# Mutating a minibinder against a Clostridiaceae POU-specific domain-containing protein

The target was a POU-specific domain-containing protein from Clostridiaceae, or possibly one domain of it.

Target sequence: MLKTFYDPAVEQKGIEKGIEKGIEKGRKEGLLQGLEKLLGIKFSDTSYMSRIKKIEDEDTLNSLFEDVIKSNSIEEFKEKLKQRKLN

Starting binder sequence: SASSAVPPELAEALEEVPDDEEEVEREFDRFIAEGGPRDVIARLIGISRYLKAAAAAAPDDPERRRKYLEMLAEYNRRLNDAAIEAVLSQ

Predicted complex (target, then binder):
Amino acid sequence: MLKTFYDPAVEQKGIEKGIEKGIEKGRKEGLLQGLEKLLGIKFSDTSYMSRIKKIEDEDTLNSLFEDVIKSNSIEEFKEKLKQRKLN
Amino acid sequence: SASSAVPPELAEALEEVPDDEEEVEREFDRFIAEGGPRDVIARLIGISRYLKAAAAAAPDDPERRRKYLEMLAEYNRRLNDAAIEAVLSQ
């Protein structure tokens, strides 16, 4: 019974998925930390991080860097963030 | 939105993704240089999108998928650094 639950091929696939999930989590956390720092430096206002942290799509997170760079005020950034459909 | 698409000029340059990481990075360097200094942020975003798409396109090759995901983490770090430098220069 115990041997049939332990399958080296299944264990290896589980380890690989765990590594990938860890790398993905690290990438997302790095992007969030970067965006928080960027907003703090440019606008002295990191209040939108509570909303940004809910974003799961890395492509959207990448684009927010450009949104911060192109925004001349926190209000302008807010409008860009609002126009993105956050899923 | 521009953030969702893999840049067509980068996709064309890397129609078949080379196994050689140095060759891939040379193509990224060329892509960034073609845009000029004002486009560095946008071009780094494009590279990150390319790497994410390349990783997703290799579902049955976990070693290749991991290689792309590790490169993605590196280029996301470069994006972060470039964006902070850009803001500090403003």
């Amino acid at each position: 019974m115990l041997k049939t639950f332990y399958d080296p091929a299944v264990e290896q696939k589980g380890i690989e998925k765990g590594i990938e999930k860890g790398i993905e989590k690290g990438r997302k956390e790095g992007l969030l930390q970067g965006l928080e720092k960027l907003l703090g430096i440019k606008f002295s206002d990191t209040s939108y991080m509570s909303r940004i942290k809910k974003i799961e799509d890395e492509d959207t997170l990448n684009s927010l860097f450009e949104d911060v760079i192109k925004s001349n005020s926190i209000e302008e950034f807010k409008e860009k963030l609002k126009q993105r459909k956050l899923n | 939105s521009a953030s969702s698409a893999v840049p067509p000029e980068l996709a064309e340059a890397l129609e078949e993704v080379p196994d050689d990481e140095e060759e891939v990075e040379r193509e990224f360097d060329r892509f960034i240089a073609e845009g000029g200094p004002r486009d560095v942020i946008a071009r780094l975003i494009g590279i990150s999108r390319y790497l994410k798409a390349a990783a997703a396109a290799a579902p049955d090759d976990p070693e290749r998928r991991r290689k792309y995901l590790e490169m993605l983490a590196e280029y996301n770090r470069r994006l972060n650094d470039a964006a902070i430098e850009a803001v500090l220069s403003q």

Every structure and binding effect described here was predicted by computation, and none was measured.

## Trial 1: Ile45→Ala and Ala73→Val

In the starting design, the first reference, binder Ile45 rested against target Asn62 and Glu66, and binder Ala73 against target Arg27. With both mutated, the binder was predicted to bind far worse. No reliable complex emerged, so the mutations were dropped. Lost packing at 45 or crowding at 73 could have been responsible.

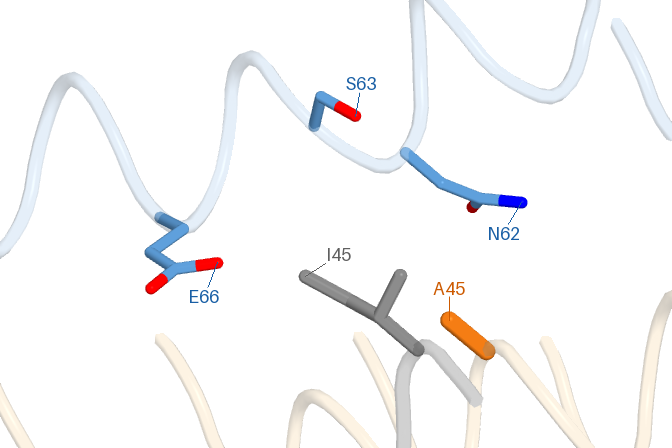
Ile45→Ala, with the old side chain gray, the new one orange, and target Asn62, Ser63 and Glu66 blue. These views use one predicted model apiece and draw its polar contacts as dashes; a bond that most other predictions lack is treated as absent in the text.

## Trial 2: Arg38→Ser and Leu72→Thr

Binder Arg38 had no lasting target contact, while Leu72 lay against target Arg27. The pair was predicted to make a better binder and became the reference.

Ser38 also lacked a steady partner, and Thr72 still met target Arg27. Binder Ile41, Lys52 and Arg66 gained packing against target Ile69, Glu58 and Ile19, respectively, although a salt bridge to target Asp57 and packing against target Ile41 disappeared. The smaller threonine may have let the helices settle differently, but neither mutation was tested alone.

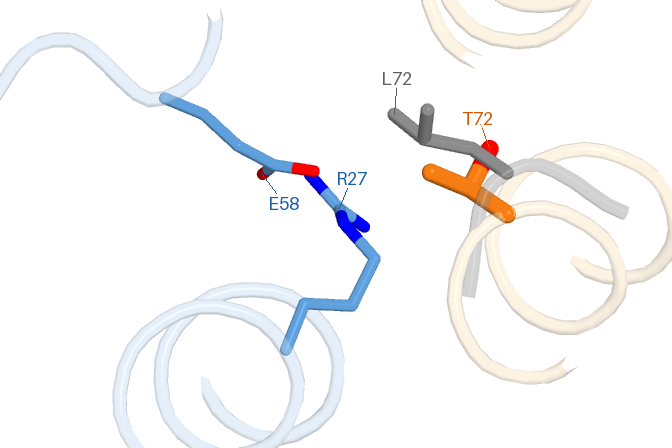
Leu72→Thr beside target Arg27 and Glu58.

## Trial 3: Asn80→Gly and Leu88→Pro

Binder Asn80 hydrogen-bonded to the target's Gly30 backbone and touched its Phe65, while binder Leu88 grazed target Ile41. Of the two designs, the better predicted binder was the reference. Gly80 hardly reached target Phe65, Pro88 had no steady contact, and binder Gln90 lost its hydrogen bonds to the target. Glycine and proline both tend to destabilize helices, so the end of helix 4 may have loosened.

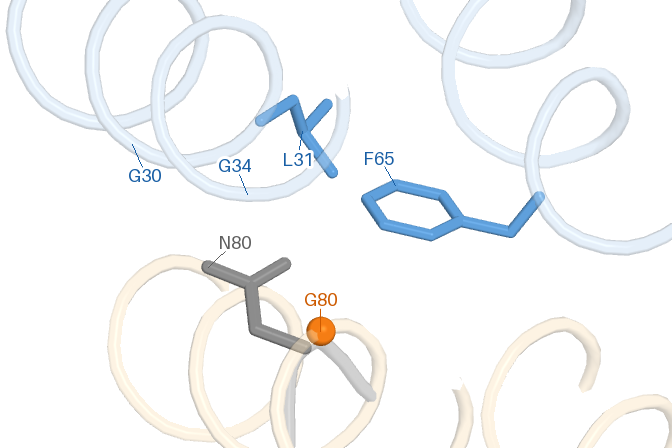
Asn80→Gly beside target Gly30, Leu31, Gly34 and Phe65.

## Trial 4: Arg66→Glu and Ala83→Gly

Binder Arg66 touched target Ile19, and binder Ala83 nestled against target Leu38 and Phe65. Set against the reference, the variant's predicted binding was far inferior, with no dependable placement on the target. Glycine may have sacrificed a snug methyl group, while glutamate may have been repelled by target Glu16 and Glu20.

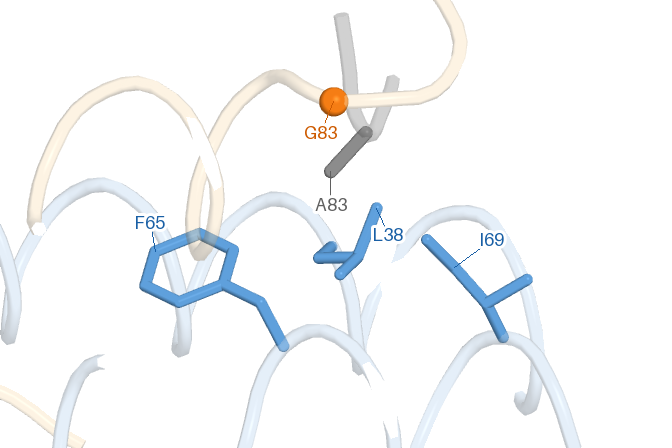
Ala83→Gly, overlaid on the reference's pose, with target Leu38, Phe65 and Ile69.

## Trial 5: Asn76→Leu and Leu88→Phe

Binder Asn76 touched the target's Leu31 and hydrogen-bonded to its Glu58 and Asn62, while binder Leu88 skimmed target Ile41. With these mutations, the binder was expected to bind far worse, and its position became uncertain. Leucine's side chain cannot form hydrogen bonds, a plausible cause, though the bulkier Phe88 may have contributed.

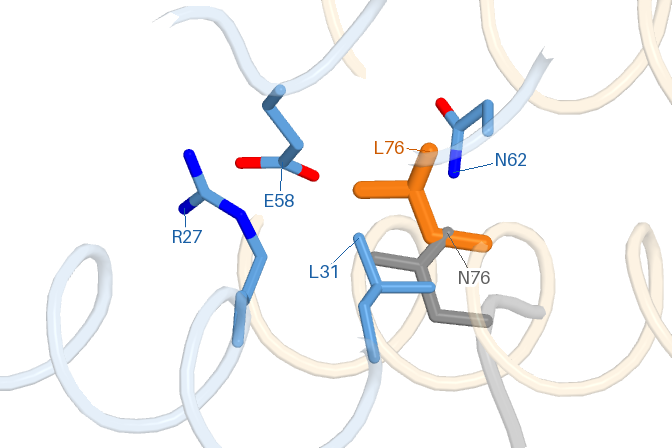
Asn76→Leu, overlaid on the reference's pose, with target Arg27, Leu31, Glu58 and Asn62.

## Trial 6: Ile45→Phe and Asn80→Ser

Binder Ile45 contacted target Asn62 and Glu66, and binder Asn80 contacted target Gly30 and Phe65. The mutations were predicted to leave a poorer binder than the reference. Phe45 met target Asp59 and Asn62, Ser80 kept only target Phe65, and binder Arg49 lost its hydrogen bonds to the target. The new ring may have displaced that neighboring arginine.

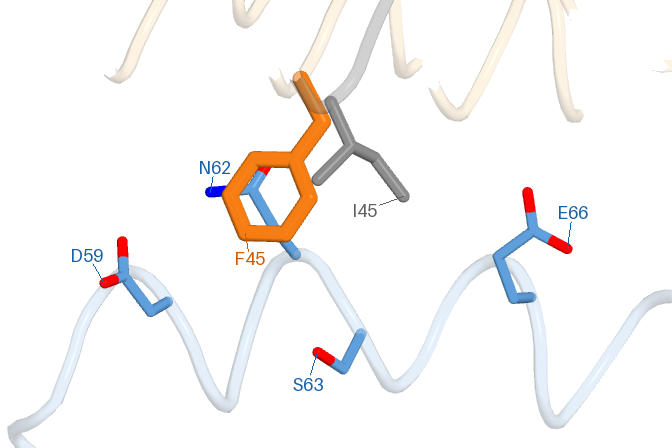
Ile45→Phe beside target Asp59, Asn62, Ser63 and Glu66.

## Trial 7: Ile41→Leu and Glu70→Tyr

Binder Ile41 leaned on target Glu66 and Ile69, and binder Glu70 on target Ile23. Between variant and reference, the better predicted binder was the reference by far. Leu41 kept the same partners, Tyr70 only brushed target Ile23, and binder Lys52 lost its salt bridge to target Asp59. Binder Ile84 also left target Ile41, suggesting a shift along the whole interface.

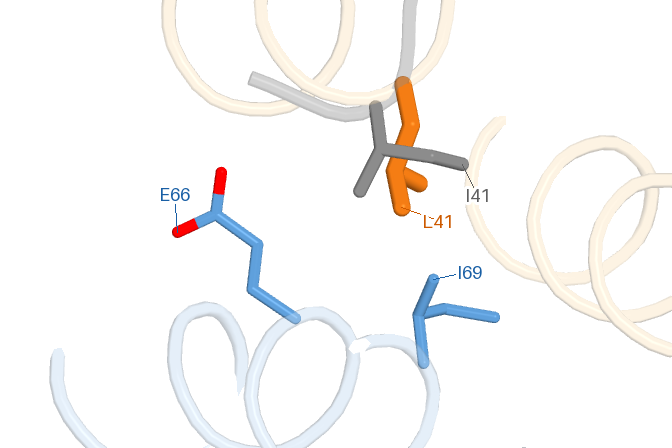
Ile41→Leu beside target Glu66 and Ile69.

## Trial 8: Ala42→Leu and Ala83→Val

Binder Ala42 scarcely reached target Glu66, while Ala83 sat against target Leu38 and Phe65. Compared with the reference, modelled binding proved far inferior, and no convincing complex formed. Both side chains grew, so either may have held the helices apart.

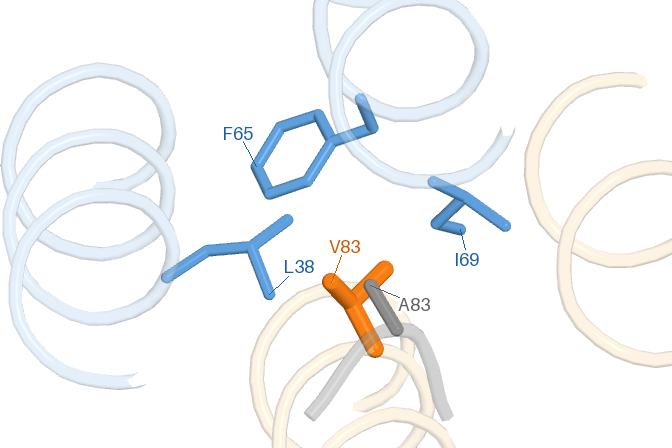
Ala83→Val beside target Leu38, Phe65 and Ile69.

## Trial 9: Asn80→Tyr and Val87→Phe

Binder Asn80 met target Gly30 and Phe65, and binder Val87 met target Leu38 and Lys42. With aromatic rings at both positions, the binder was predicted to bind far worse. It could not be placed reliably, perhaps because the rings needed more room than this stretch offered.

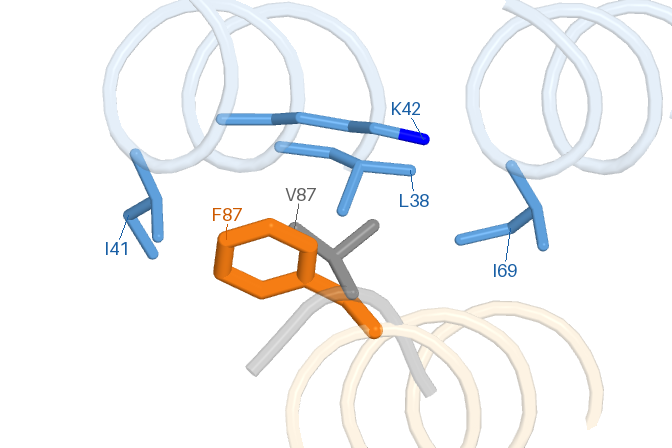
Val87→Phe beside target Leu38, Ile41, Lys42 and Ile69.

## Trial 10: Ala42→Gly and Leu79→Tyr

Binder Ala42 grazed target Glu66, and binder Leu79 pressed against target Asn62 and Phe65. The pair was predicted to yield a far poorer binder than the reference, without a well-defined bound arrangement. Tyrosine may have overfilled the leucine's space, and glycine may have weakened helix 3.

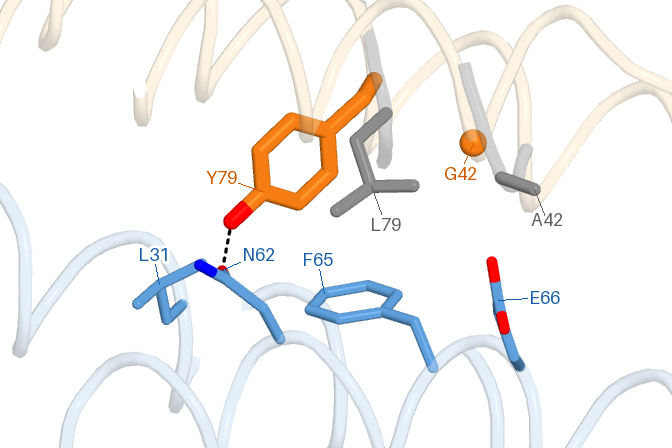
Leu79→Tyr and Ala42→Gly beside target Leu31, Asn62, Phe65 and Glu66.

## Trial 11: Thr72→Tyr and Ala86→Phe

Binder Thr72 rested on target Arg27, and binder Ala86 just reached target Ile69. Of the two designs, the reference was the much better predicted binder.

Tyr72 added packing and a hydrogen bond with target Glu58, and Phe86 settled against target Ile69. However, binder Arg49, Lys52 and Pro62 lost packing against target Asp59, Glu58 and Glu16, respectively. The rings may have gained local contacts at the expense of the overall fit.

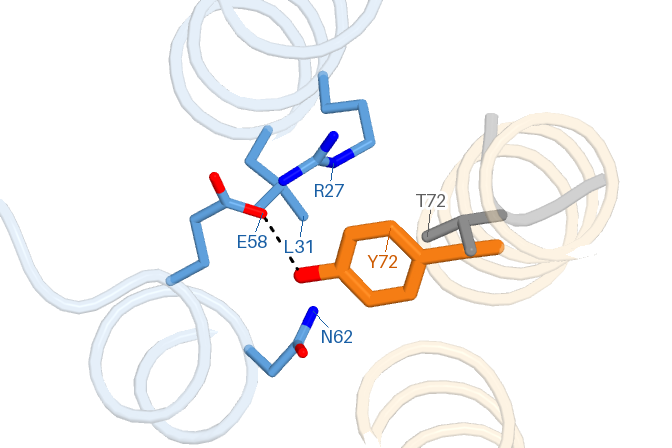
Thr72→Tyr beside target Arg27, Leu31, Glu58 and Asn62.

## Trial 12: Ser48→Thr and Arg49→Tyr

Binder Ser48 brushed target Asn62, while Arg49 hydrogen-bonded to the target's Ser63 and the backbone of its Asp59. Beside the reference, the variant's computed binding was far inferior, with no trustworthy pose. Losing arginine's reach and positive charge near an acidic patch could explain this, although Thr48 may also have mattered.

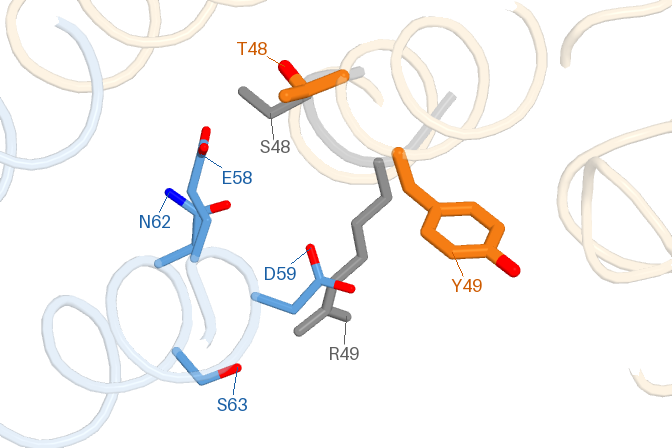
Arg49→Tyr and Ser48→Thr, overlaid on the reference's pose, with target Glu58, Asp59, Asn62 and Ser63.

## Trial 13: Arg65→Gln and Arg66→Gln

Binder Arg65 formed a salt bridge with target Glu20, and binder Arg66 lay against target Ile19. With both neutralized, the binder was expected to bind far worse. Gln65 hardly touched target Glu20, and Gln66 moved to target Ile23. This glutamate-rich stretch of the target probably favored positive charge opposite it.

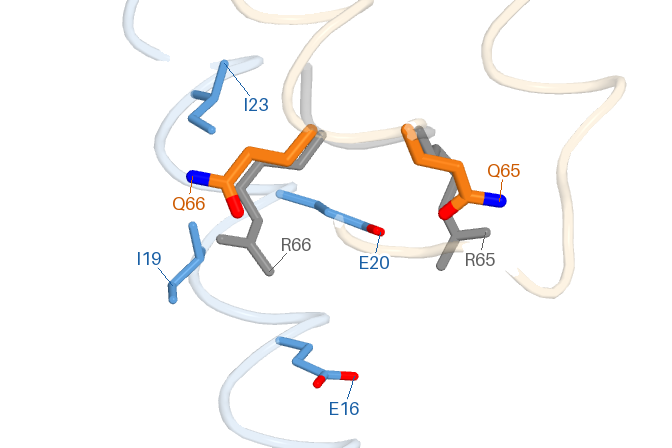
Arg66→Gln and Arg65→Gln beside target Glu16, Ile19, Glu20 and Ile23.

## Trial 14: Ile41→Ala and Ala73→Ser

Binder Ile41 contacted target Glu66 and Ile69, and binder Ala73 contacted target Arg27. The mutations were predicted to make a better binder, and this variant replaced the reference from trial 2.

Ala41 only skimmed its partners, Ser73 stayed on target Arg27, and binder Glu70 lost its packing against target Ile23. New hydrogen bonds joined binder Lys52 to target Asn62 and the binder's Leu69 backbone to target Arg27, while binder Ala83 reached target Ile69. Trimming position 41 may have allowed a closer approach, though its effect could not be separated from that of Ser73.

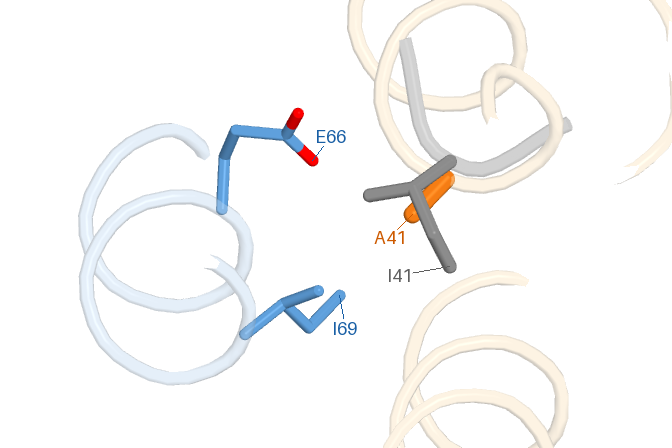
Ile41→Ala beside target Glu66 and Ile69.

## Trial 15: Leu79→Ala and Ala83→Leu

Binder Leu79 touched target Asn62 and Phe65, and binder Ala83 fitted among target Leu38, Phe65 and Ile69. Of the swap and the new reference, the better predicted binder was the reference by a wide margin. The variant found no dependable pose, possibly because it left a gap at 79 and a clash at 83.

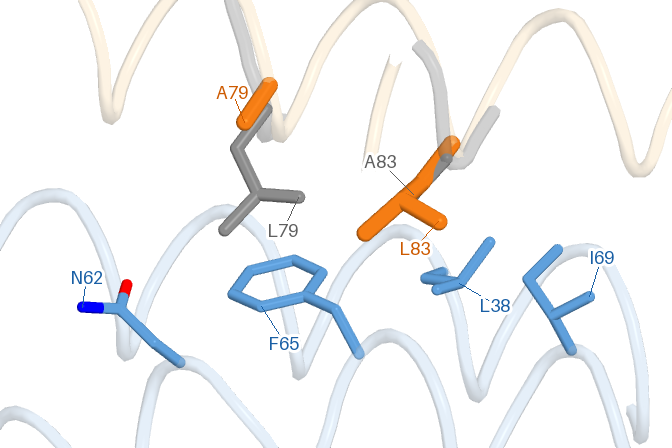
Ala83→Leu and Leu79→Ala beside target Leu38, Asn62, Phe65 and Ile69.

## Trial 16: Arg49→Lys and Leu69→Gln

Binder Arg49 hydrogen-bonded to target Asp59 and Ser63. Binder Leu69 lay against target Glu20, its backbone hydrogen-bonded to target Arg27. Set against the reference, the variant's predicted binding was far inferior, and its placement was unresolved. Lysine kept the charge, so the cause may have been the loss of arginine's hydrogen-bonding geometry, leucine's packing, or both.

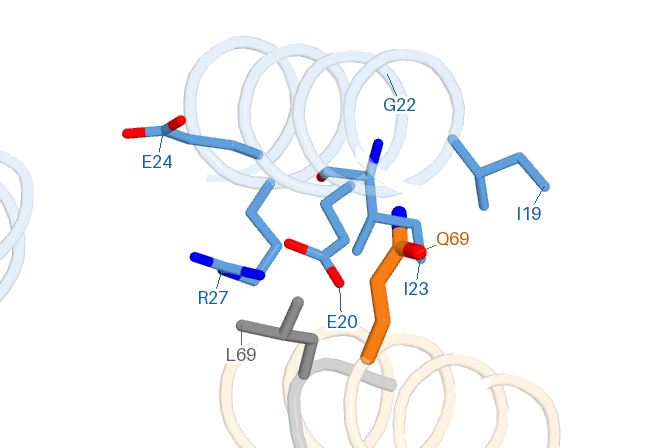
Leu69→Gln, overlaid on the reference's pose, with target residues including Ile19, Glu20, Ile23 and Arg27.

## The final design and what the target wants

The best design came from trial 14 and carried Arg38→Ser, Ile41→Ala, Leu72→Thr and Ala73→Ser. It was predicted to bind far better than the start, with a confidently modelled interface.

Final sequence: SASSAVPPELAEALEEVPDDEEEVEREFDRFIAEGGPSDVAARLIGISRYLKAAAAAAPDDPERRRKYLEMTSEYNRRLNDAAIEAVLSQ

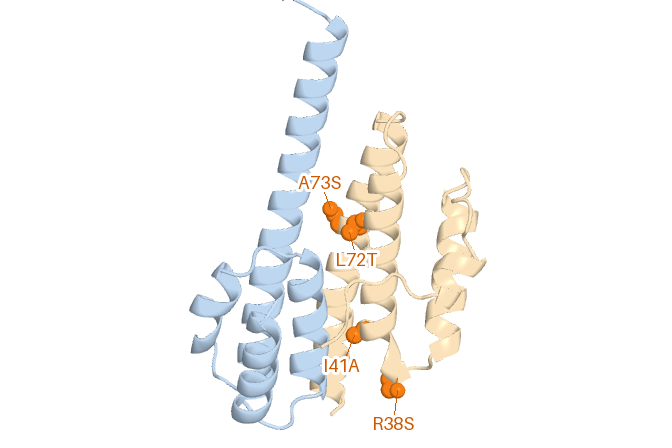
The final complex, with the target pale blue, the binder pale orange, and side chains that differ from the start as orange spheres.

Binder helices 3 and 4 carried the interface. Because mutations came in pairs, the preferences at individual positions are inferences.

Opposite the target's acidic patches, the predictions favored positive binder residues: Arg49 and Lys52 near target Glu58 and Asp59, and Arg65 and Arg66 near target Glu16 and Glu20. They also favored keeping the binder's polar Asn76 and Asn80, and its medium-sized nonpolar Ile45, Leu69, Leu79 and Val87.

Small side chains suited binder positions 41, 72 and 73. Alanine fared best at 83, facing target Leu38, Phe65 and Ile69, as variants with glycine, valine or leucine there were all predicted to bind far worse. Overall, the predictions favored a close fit, avoiding new aromatic rings at the interface, glycine or proline in the contacting helices, and the loss of charged or hydrogen-bonding anchors.